Antibody substitutions against a DUF4351 protein

The target is a DUF4351 domain-containing protein from a Polyangiaceae bacterium, possibly just one domain of it. The modelled site spans helices and their connecting loops, mixing charged and hydrophobic side chains.

Target sequence: MNTQEIMDRFQREAELRGERRGELRGELRGELRGRRNTILHLLRRKFGELPPNIAARIQAANADMLEKLEDKLLFASSLDEVFAP

Starting antibody Fv, heavy and light variable domains: VH: QVQLQESGPGLVKPSQTLSLTCTVSGYSDYDWDPINWIRQHPGKGLEWIGYIVNEEVTAYNPSLKSRVTISRDTSKNQFSLKLSSVTAADTAVYYCARSEVSTMYWGQGTLVTVSS VL: DVVMTQSPLSLPVTLGQPASISCRSSQSLQLSNGETYLEWFQQRPGQSPRLLIYGVSNRYSGVPDRFSGSGSGTDFTLKISRVEAEDVGVYYCYQTPRNPETFGQGTKLEIK

Folding the sequences together gives this model.
């Protein structure tokens, strides 16, 4: 493998690493969107129509917030309990 | 203790942009409570301007939507209100307020006067 | 917009007597979940508003039990069983289920 071929290979590998990071970021966004949609669906099934400001909370939830919501969803008897510390 | 403090210029000239900040103690990247902006015109009642949840989800009063932007500066944990093309009708005390599910905490308010 | 109409706009009351404030919304504040989203705020002279009642009838923590809320659909009431001097101020009803969120015009409660 000559010098030009080595340099071309390094460049291509750097581009693939950049594409891989973009794919991982997209997969994490997709996972959050899916979990948000699932929790919204479950909350609507359990408590009915959600007020817009409650729905907005779920739409803004990050992974840590979603984990807290998932933990509370089964046993909460009201929306207040779902969002309680 | 939840505390909110509004700050910004008390006087704005007509046609300019009103810009206020709200500093919220104890608000973090994992909070999901809406931060609202609400104004009170002199001798009148309260008007809801809008809210932001964290840094991504917003809702605005349709009567103001074309002129208003609410945003968060995560580096300073501050929330901002920008209202463009102001007139004397925008003179009011401006409040920021944190909505929890069963309560709301208000700042002390800041008077903004729109005058030449 | 949902119009929130308060009555009366001015309410003079003798100390120790009851007070009643009406709020009517132009649309139902009940969602299909069966819950009704109506709040009452108090604004004392020179202060920011503070929450008194949420969900029509639930007193917020630390609110005296002389305050009570009631109503359903579009017709709501805030009652003070015995007015005290510290109750002077403006009272607002507020709705959240409809965009934009809206307040009533306010009811100014005065002693005398």

All structures and binding effects here are computed estimates that experiments would have to confirm. Numbering is sequential along each chain, not by an antibody scheme. Binder residues are marked heavy or light; unmarked residues are the target's. Each mutant is compared with the baseline, the best design so far.

1. Q: Heavy Trp32 lies against Arg57, Met65, Lys68, Leu69 and Phe83, and light Leu31 against Glu49 and Pro51. Are heavy Trp32 to Tyr and light Leu31 to Trp tolerated without loss of affinity? A: No, predicted affinity falls, and the baseline stays. No reliable bound structure emerges to show which substitution is responsible.

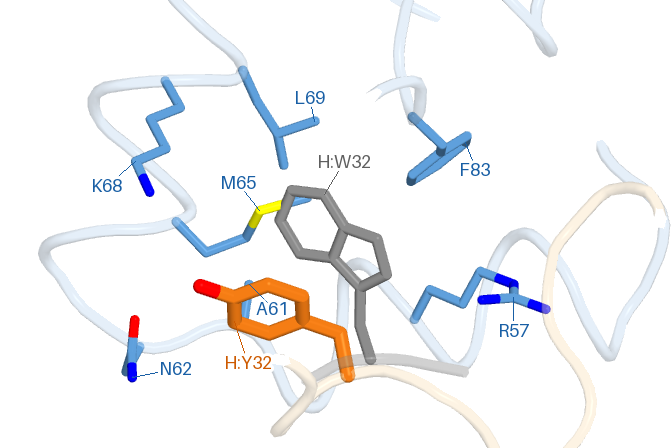
Heavy Trp32 to Tyr near Arg57, Met65 and Phe83, with the old side chain gray, the new one orange and target residues blue. Dashes in these pictures mark polar contacts in a single prediction; the text follows the consensus of the predictions, so the two can differ.

2. Q: Light Leu31 touches Glu49 and Pro51, while light Pro97 grazes Pro52. Is the mutant with light Leu31 to Tyr and light Pro97 to Ala worse at binding? A: No, it is predicted to bind better and becomes the baseline. The tyrosine also reaches Leu50, and the alanine brushes Pro51 and Pro52. Light Asn99 now meets Pro52 and light Glu101 hydrogen-bonds to Asn53, though heavy Asp33 loses its salt bridge to Arg57. Removing the rigid proline may let light CDR3 settle against the target.

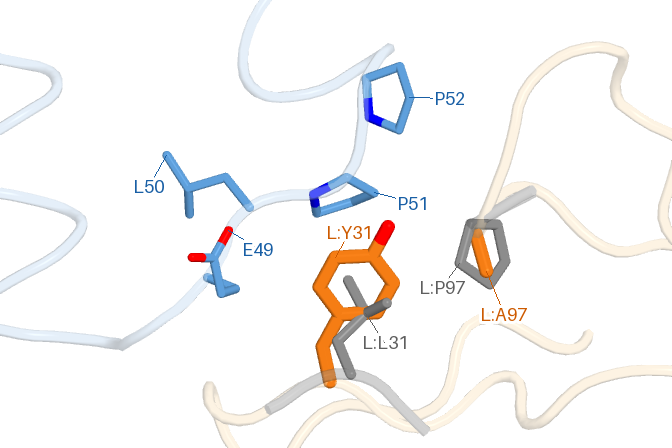
Light Leu31 to Tyr and light Pro97 to Ala, with Glu49, Leu50, Pro51 and Pro52.

3. Q: Heavy Glu100 skims Arg57, and light Ser32 hydrogen-bonds to the Glu49 backbone. For binding, is heavy Glu100 to Phe with light Ser32 to Thr an upgrade or a downgrade? A: A large predicted downgrade, so neither is kept. The binding geometry is uncertain, but losing an acid near Arg57 or crowding the serine's hydrogen bond could contribute.

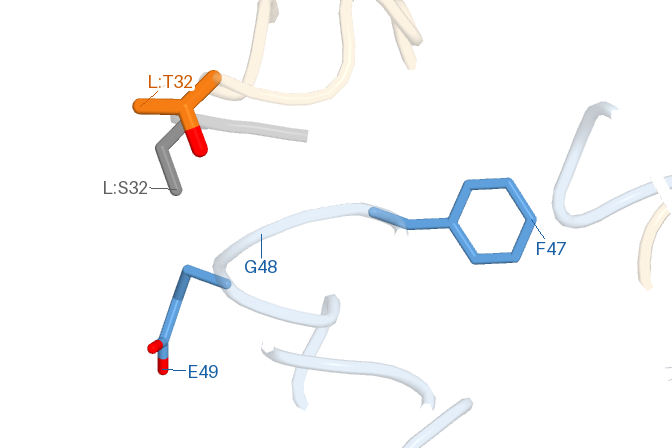
Light Ser32 to Thr beside Phe47, Gly48 and Glu49.

4. Q: Heavy Trp32 contacts Arg57, Met65 and Leu69 and hydrogen-bonds to the Phe83 backbone; heavy Asn54 just reaches Ala60. Suppose someone changes heavy Trp32 to Tyr and heavy Asn54 to Asp. Is that an upgrade? A: No, a steep computed downgrade, and the baseline holds. The mutant cannot be placed reliably. Suspicion falls on the tyrosine again, although it has not been tried alone.

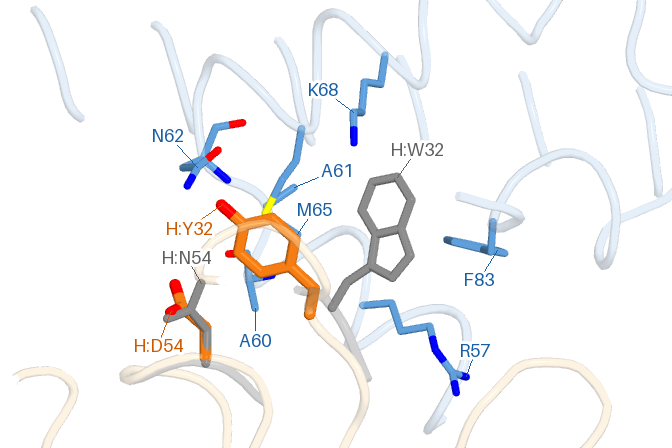
Heavy Trp32 to Tyr and heavy Asn54 to Asp, overlaid on the earlier pose near Arg57, Ala60, Met65 and Phe83.

5. Q: In heavy CDR3, heavy Val101 touches Asp80 and Phe83, and heavy Ser102 hydrogen-bonds to Asp80. How do heavy Val101 to Ile and heavy Ser102 to Arg alter the interaction? A: The modelled interaction is enhanced, and both carry forward. The isoleucine rests on Arg57 and Phe83, while the arginine forms a salt bridge with Asp80. Charge pairing and a slightly larger hydrophobic side chain may both help.

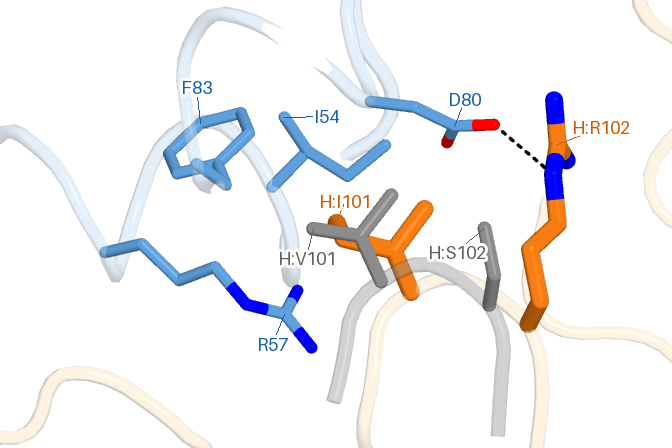
Heavy Val101 to Ile and heavy Ser102 to Arg, with Ile54, Arg57, Asp80 and Phe83.

6. Q: Heavy Tyr30 leans on Asp64, and heavy Asp33 grazes Arg57. Are heavy Tyr30 to Gln and heavy Asp33 to Thr tolerated without loss of affinity? A: No, much predicted affinity is lost, and both are dropped. The glutamine only brushes Asn62, and the threonine Arg57. Heavy Glu56 leaves Ala60, and light Ser32 loosens from Glu49. Removing negative charge near Arg57 may be part of the cost.

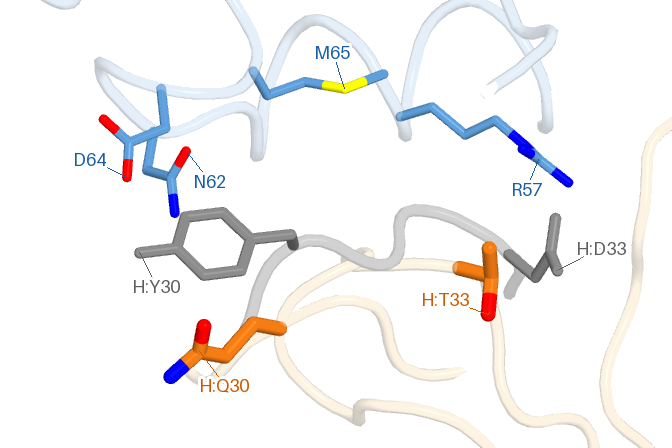
Heavy Tyr30 to Gln and heavy Asp33 to Thr, with Arg57, Asn62, Asp64 and Met65.

7. Q: The backbone of heavy Asp29 hydrogen-bonds to Asn62, and light Tyr31 covers Glu49, Leu50 and Pro51. Does heavy Asp29 to His with light Tyr31 to Asp bind worse than the baseline? A: No, it is predicted to be about equivalent, and the baseline stays. The histidine has no lasting contact, and the new aspartate skims Phe47 and Glu49. New hydrogen bonds to the target backbone, from heavy Asn54 to Ala60 and light Asn33 to Lys46, may offset the losses.

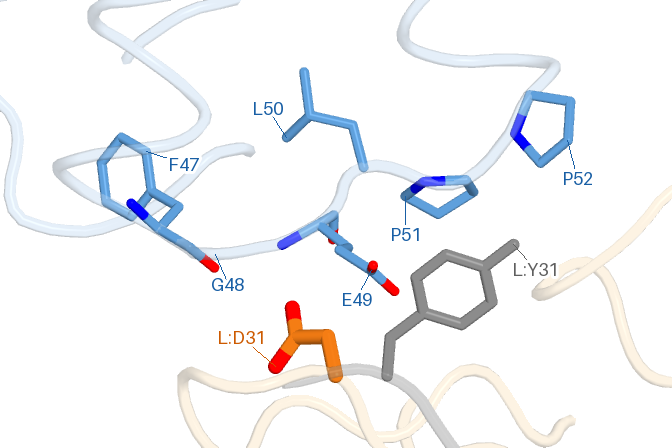
Light Tyr31 to Asp beside the stretch from Phe47 to Pro52.

8. Q: Heavy Trp32 sits against Arg57, Met65, Leu69 and Phe83, while light Glu35 has no stable partner. Is heavy Trp32 to Leu with light Glu35 to Asp an upgrade or a downgrade for binding? A: A predicted upgrade, and the new baseline. The leucine contacts Arg57, Ala61 and Met65, the aspartate grazes Leu79, and heavy Asn54 hydrogen-bonds to the Ala60 backbone. A compact nonpolar side chain may fit this patch better, though the two effects are not separated.

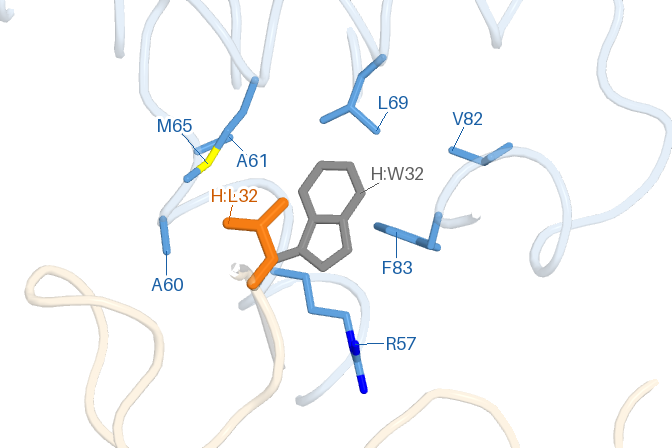
Heavy Trp32 to Leu among Arg57, Ala61, Met65, Leu69 and Phe83.

9. Q: Heavy Leu32 touches Arg57, Ala61 and Met65, and light Ser32 hydrogen-bonds with Glu49. Suppose someone changes heavy Leu32 to Tyr and light Ser32 to Tyr. Is that an upgrade? A: No, a large computed downgrade, and neither stays. Heavy Tyr32 meets Arg57, Met65 and Phe83, but light Tyr32 merely brushes Phe47 and Gly48. The lost Glu49 bonds and reduced heavy CDR3 packing suggest that the added bulk disturbs the fit.

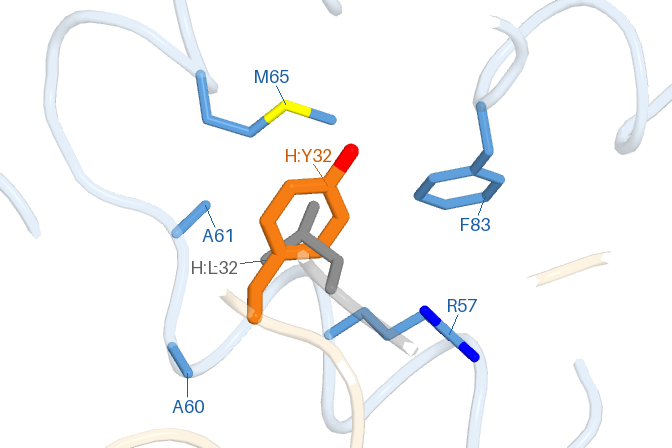
Heavy Leu32 to Tyr with Arg57, Ala61, Met65 and Phe83.

10. Q: Heavy Glu56 rests on Ala60, and light Asn99 on Pro52. How do heavy Glu56 to Asp and light Asn99 to His alter the interaction? A: The predicted interaction is diminished, leaving the baseline unchanged. The aspartate makes no persistent contact, the histidine hardly reaches Pro52, and heavy Tyr51 loses its hydrogen bond to the Asn53 backbone. Aspartate keeps the charge but is probably too short here.

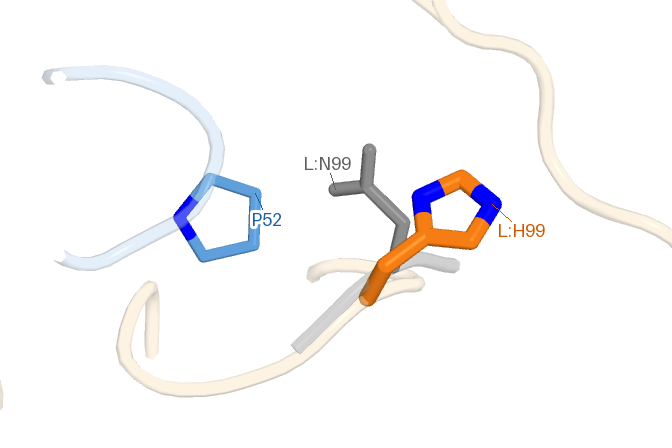
Light Asn99 to His beside Pro52.

11. Q: Heavy Tyr51 lies on Asn53 and Ala56 and hydrogen-bonds to the Asn53 backbone; light Asp35 grazes Leu79. Are heavy Tyr51 to His and light Asp35 to Gly tolerated without loss of affinity? A: No, computed affinity drops sharply, and both are discarded. No dependable complex emerges. The smaller ring might cover the helix less well, or glycine might loosen light CDR1.

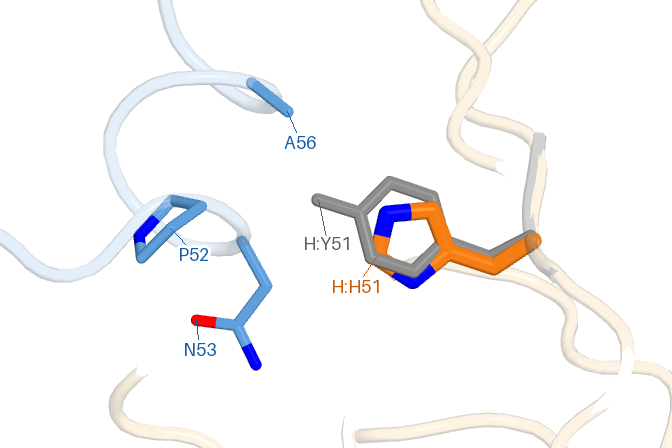
Heavy Tyr51 to His, overlaid on the earlier pose near Pro52, Asn53 and Ala56.

12. Q: Heavy Val57 nestles against Ala56, Gln59 and Ala60, and light Asn99 against Pro52. Does heavy Val57 to Met with light Asn99 to Trp bind worse than the baseline? A: Yes, it is predicted to be far worse and is set aside. Its placement is unresolved, but both replacements are larger and may not fit so close to the helix.

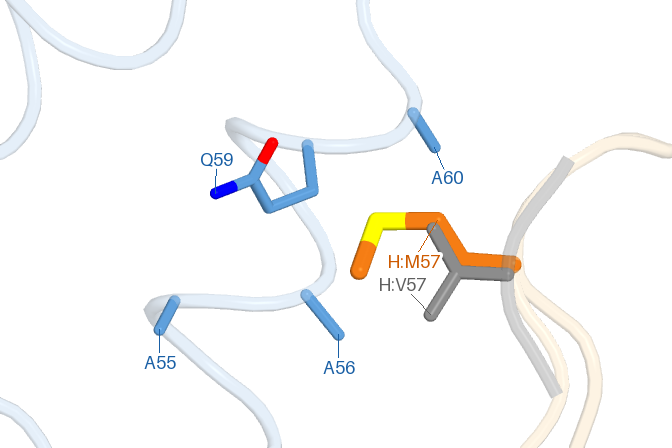
Heavy Val57 to Met, overlaid on the earlier pose near Ala56, Gln59 and Ala60.

13. Q: Light Tyr31 covers Glu49, Leu50 and Pro51, while light Ala97 brushes Pro51 and Pro52. Is light Tyr31 to Phe with light Ala97 to Pro an upgrade or a downgrade? A: A large predicted downgrade, so the baseline stands. Local contacts are unchanged and do not explain it. Elsewhere, heavy Ile101 and light Tyr37 leave Ile54, and heavy Tyr51 loses its hydrogen bond to Asn53. The restored proline may shift how the antibody sits, though the missing hydroxyl could also matter.

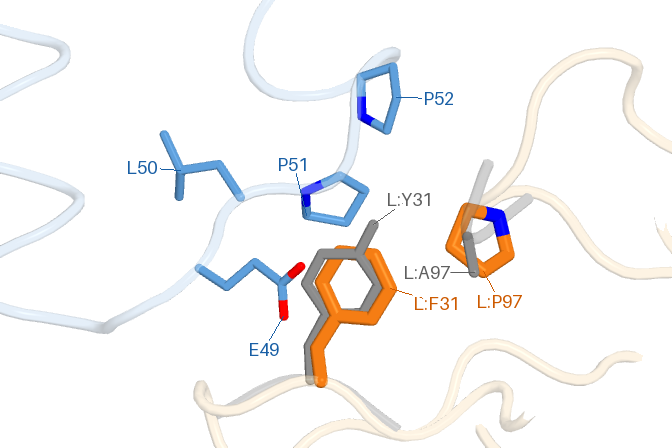
Light Tyr31 to Phe and light Ala97 to Pro, with Glu49, Leu50, Pro51 and Pro52.

14. Q: Heavy Tyr30 leans on Asp64 and Met65, while heavy Glu55 has no consistent contact. Suppose someone changes heavy Tyr30 to Asn and heavy Glu55 to Asp. Is that an upgrade for binding? A: Yes, a predicted upgrade, and both join the baseline. The asparagine keeps the Met65 contact and hydrogen-bonds to Asn62; the aspartate remains unengaged. That bond may help outweigh contacts lost at Asn53, Ile54 and Ala60.

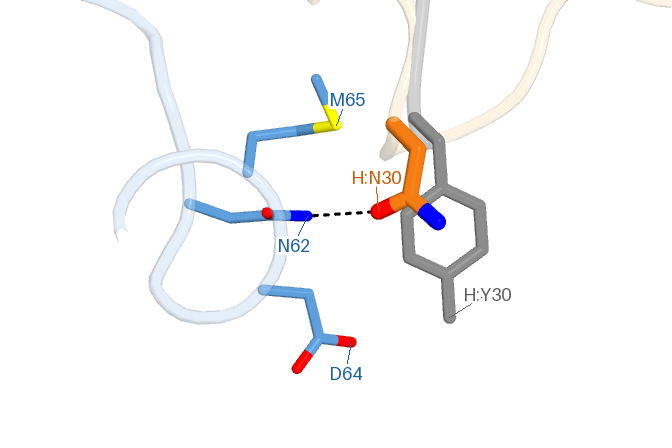
Heavy Tyr30 to Asn with Asn62, Asp64 and Met65.

15. Q: Heavy Asp29 hydrogen-bonds through its backbone to Asn62, and light Tyr37 lies on Pro51. How do heavy Asp29 to Leu and light Tyr37 to Gly alter the interaction? A: The modelled interaction is greatly diminished, and neither is retained. The leucine skims Met65 and the glycine loses touch with the target. Aromatic rings pack well against proline, so uncovering Pro51 may cost more than new contacts at Ala60 repay.

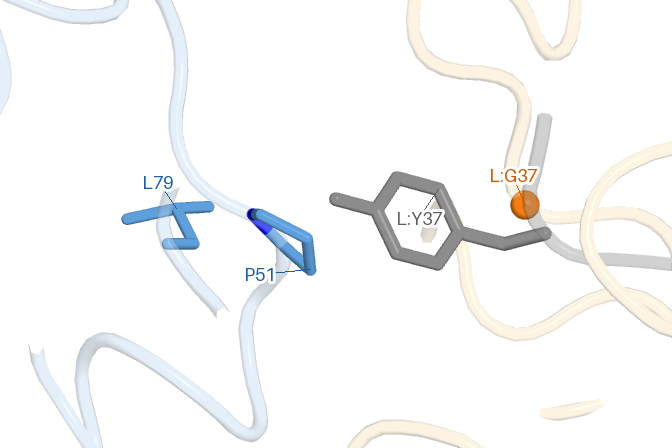
Light Tyr37 to Gly with Pro51 and Leu79.

16. Q: Heavy Asp29 has its backbone bond to Asn62, and heavy Arg102 its salt bridge to Asp80. Are heavy Asp29 to Gly and heavy Arg102 to Gly tolerated without loss of affinity? A: No, predicted affinity is lost, and the baseline remains. Neither glycine holds a contact. The salt bridge is the likelier cause, since mutant 7 gives up the same Asn62 bond without a net penalty.

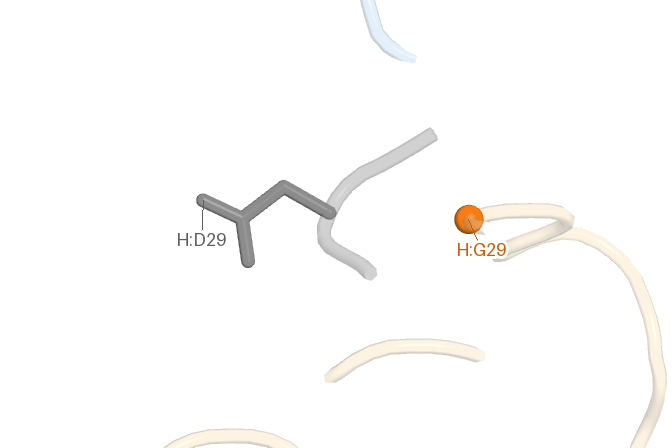
Heavy Asp29 to Gly, with the old binder overlaid on the new pose and no target residue near enough to draw.

17. Q: Heavy Glu56 now forms a salt bridge with Arg29 and touches Ala60; light Ala97 grazes Pro51 and Pro52. Does heavy Glu56 to Asp with light Ala97 to Val bind worse than the baseline? A: Yes, far worse by prediction, and it is not adopted. There is no trustworthy bound structure. The shorter acid may miss Arg29, and branched valine may crowd the prolines.

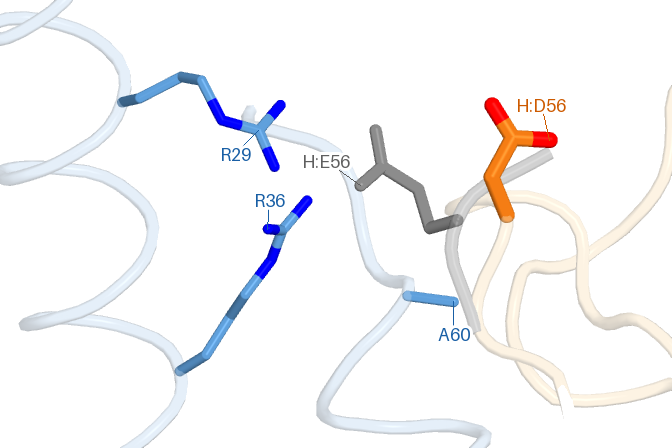
Heavy Glu56 to Asp, overlaid on the earlier pose near Arg29, Arg36 and Ala60.

The best design is mutant 14, predicted to bind far better than the start, with a confidently modelled interface. Its heavy chain carries Tyr30 to Asn, Trp32 to Leu, Glu55 to Asp, Val101 to Ile and Ser102 to Arg. Its light chain carries Leu31 to Tyr, Glu35 to Asp and Pro97 to Ala.

Final sequence: VH: QVQLQESGPGLVKPSQTLSLTCTVSGYSDNDLDPINWIRQHPGKGLEWIGYIVNDEVTAYNPSLKSRVTISRDTSKNQFSLKLSSVTAADTAVYYCARSEIRTMYWGQGTLVTVSS VL: DVVMTQSPLSLPVTLGQPASISCRSSQSLQYSNGDTYLEWFQQRPGQSPRLLIYGVSNRYSGVPDRFSGSGSGTDFTLKISRVEAEDVGVYYCYQTARNPETFGQGTKLEIK

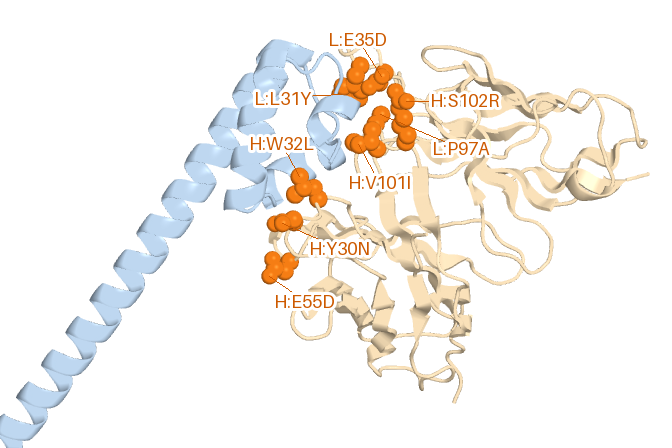
The whole final complex, target pale blue and binder pale orange, with side chains that differ from the start as orange spheres.

What does this target want? Because substitutions come in pairs, preferences at single positions are inferences. The predictions favor aliphatic side chains, heavy Leu32 and heavy Ile101, against Arg57 and Phe83. Around them they favor complementary charges: heavy Arg102 with Asp80, heavy Asp33 with Arg57, and the long acid heavy Glu56 with Arg29. A short amide at heavy position 30 suits Asn62.

Tyrosines at heavy position 51 and light positions 31 and 37 cover the surface from Glu49 to Ala56, although light Asp31 is tolerated in one pairing. Small residues are favored at heavy Val57, light Ser32 and light Ala97. The predictions argue against enlarging these or light Asn99, putting tyrosine at heavy position 32, shortening heavy Glu56, or cutting contacting side chains down to glycine.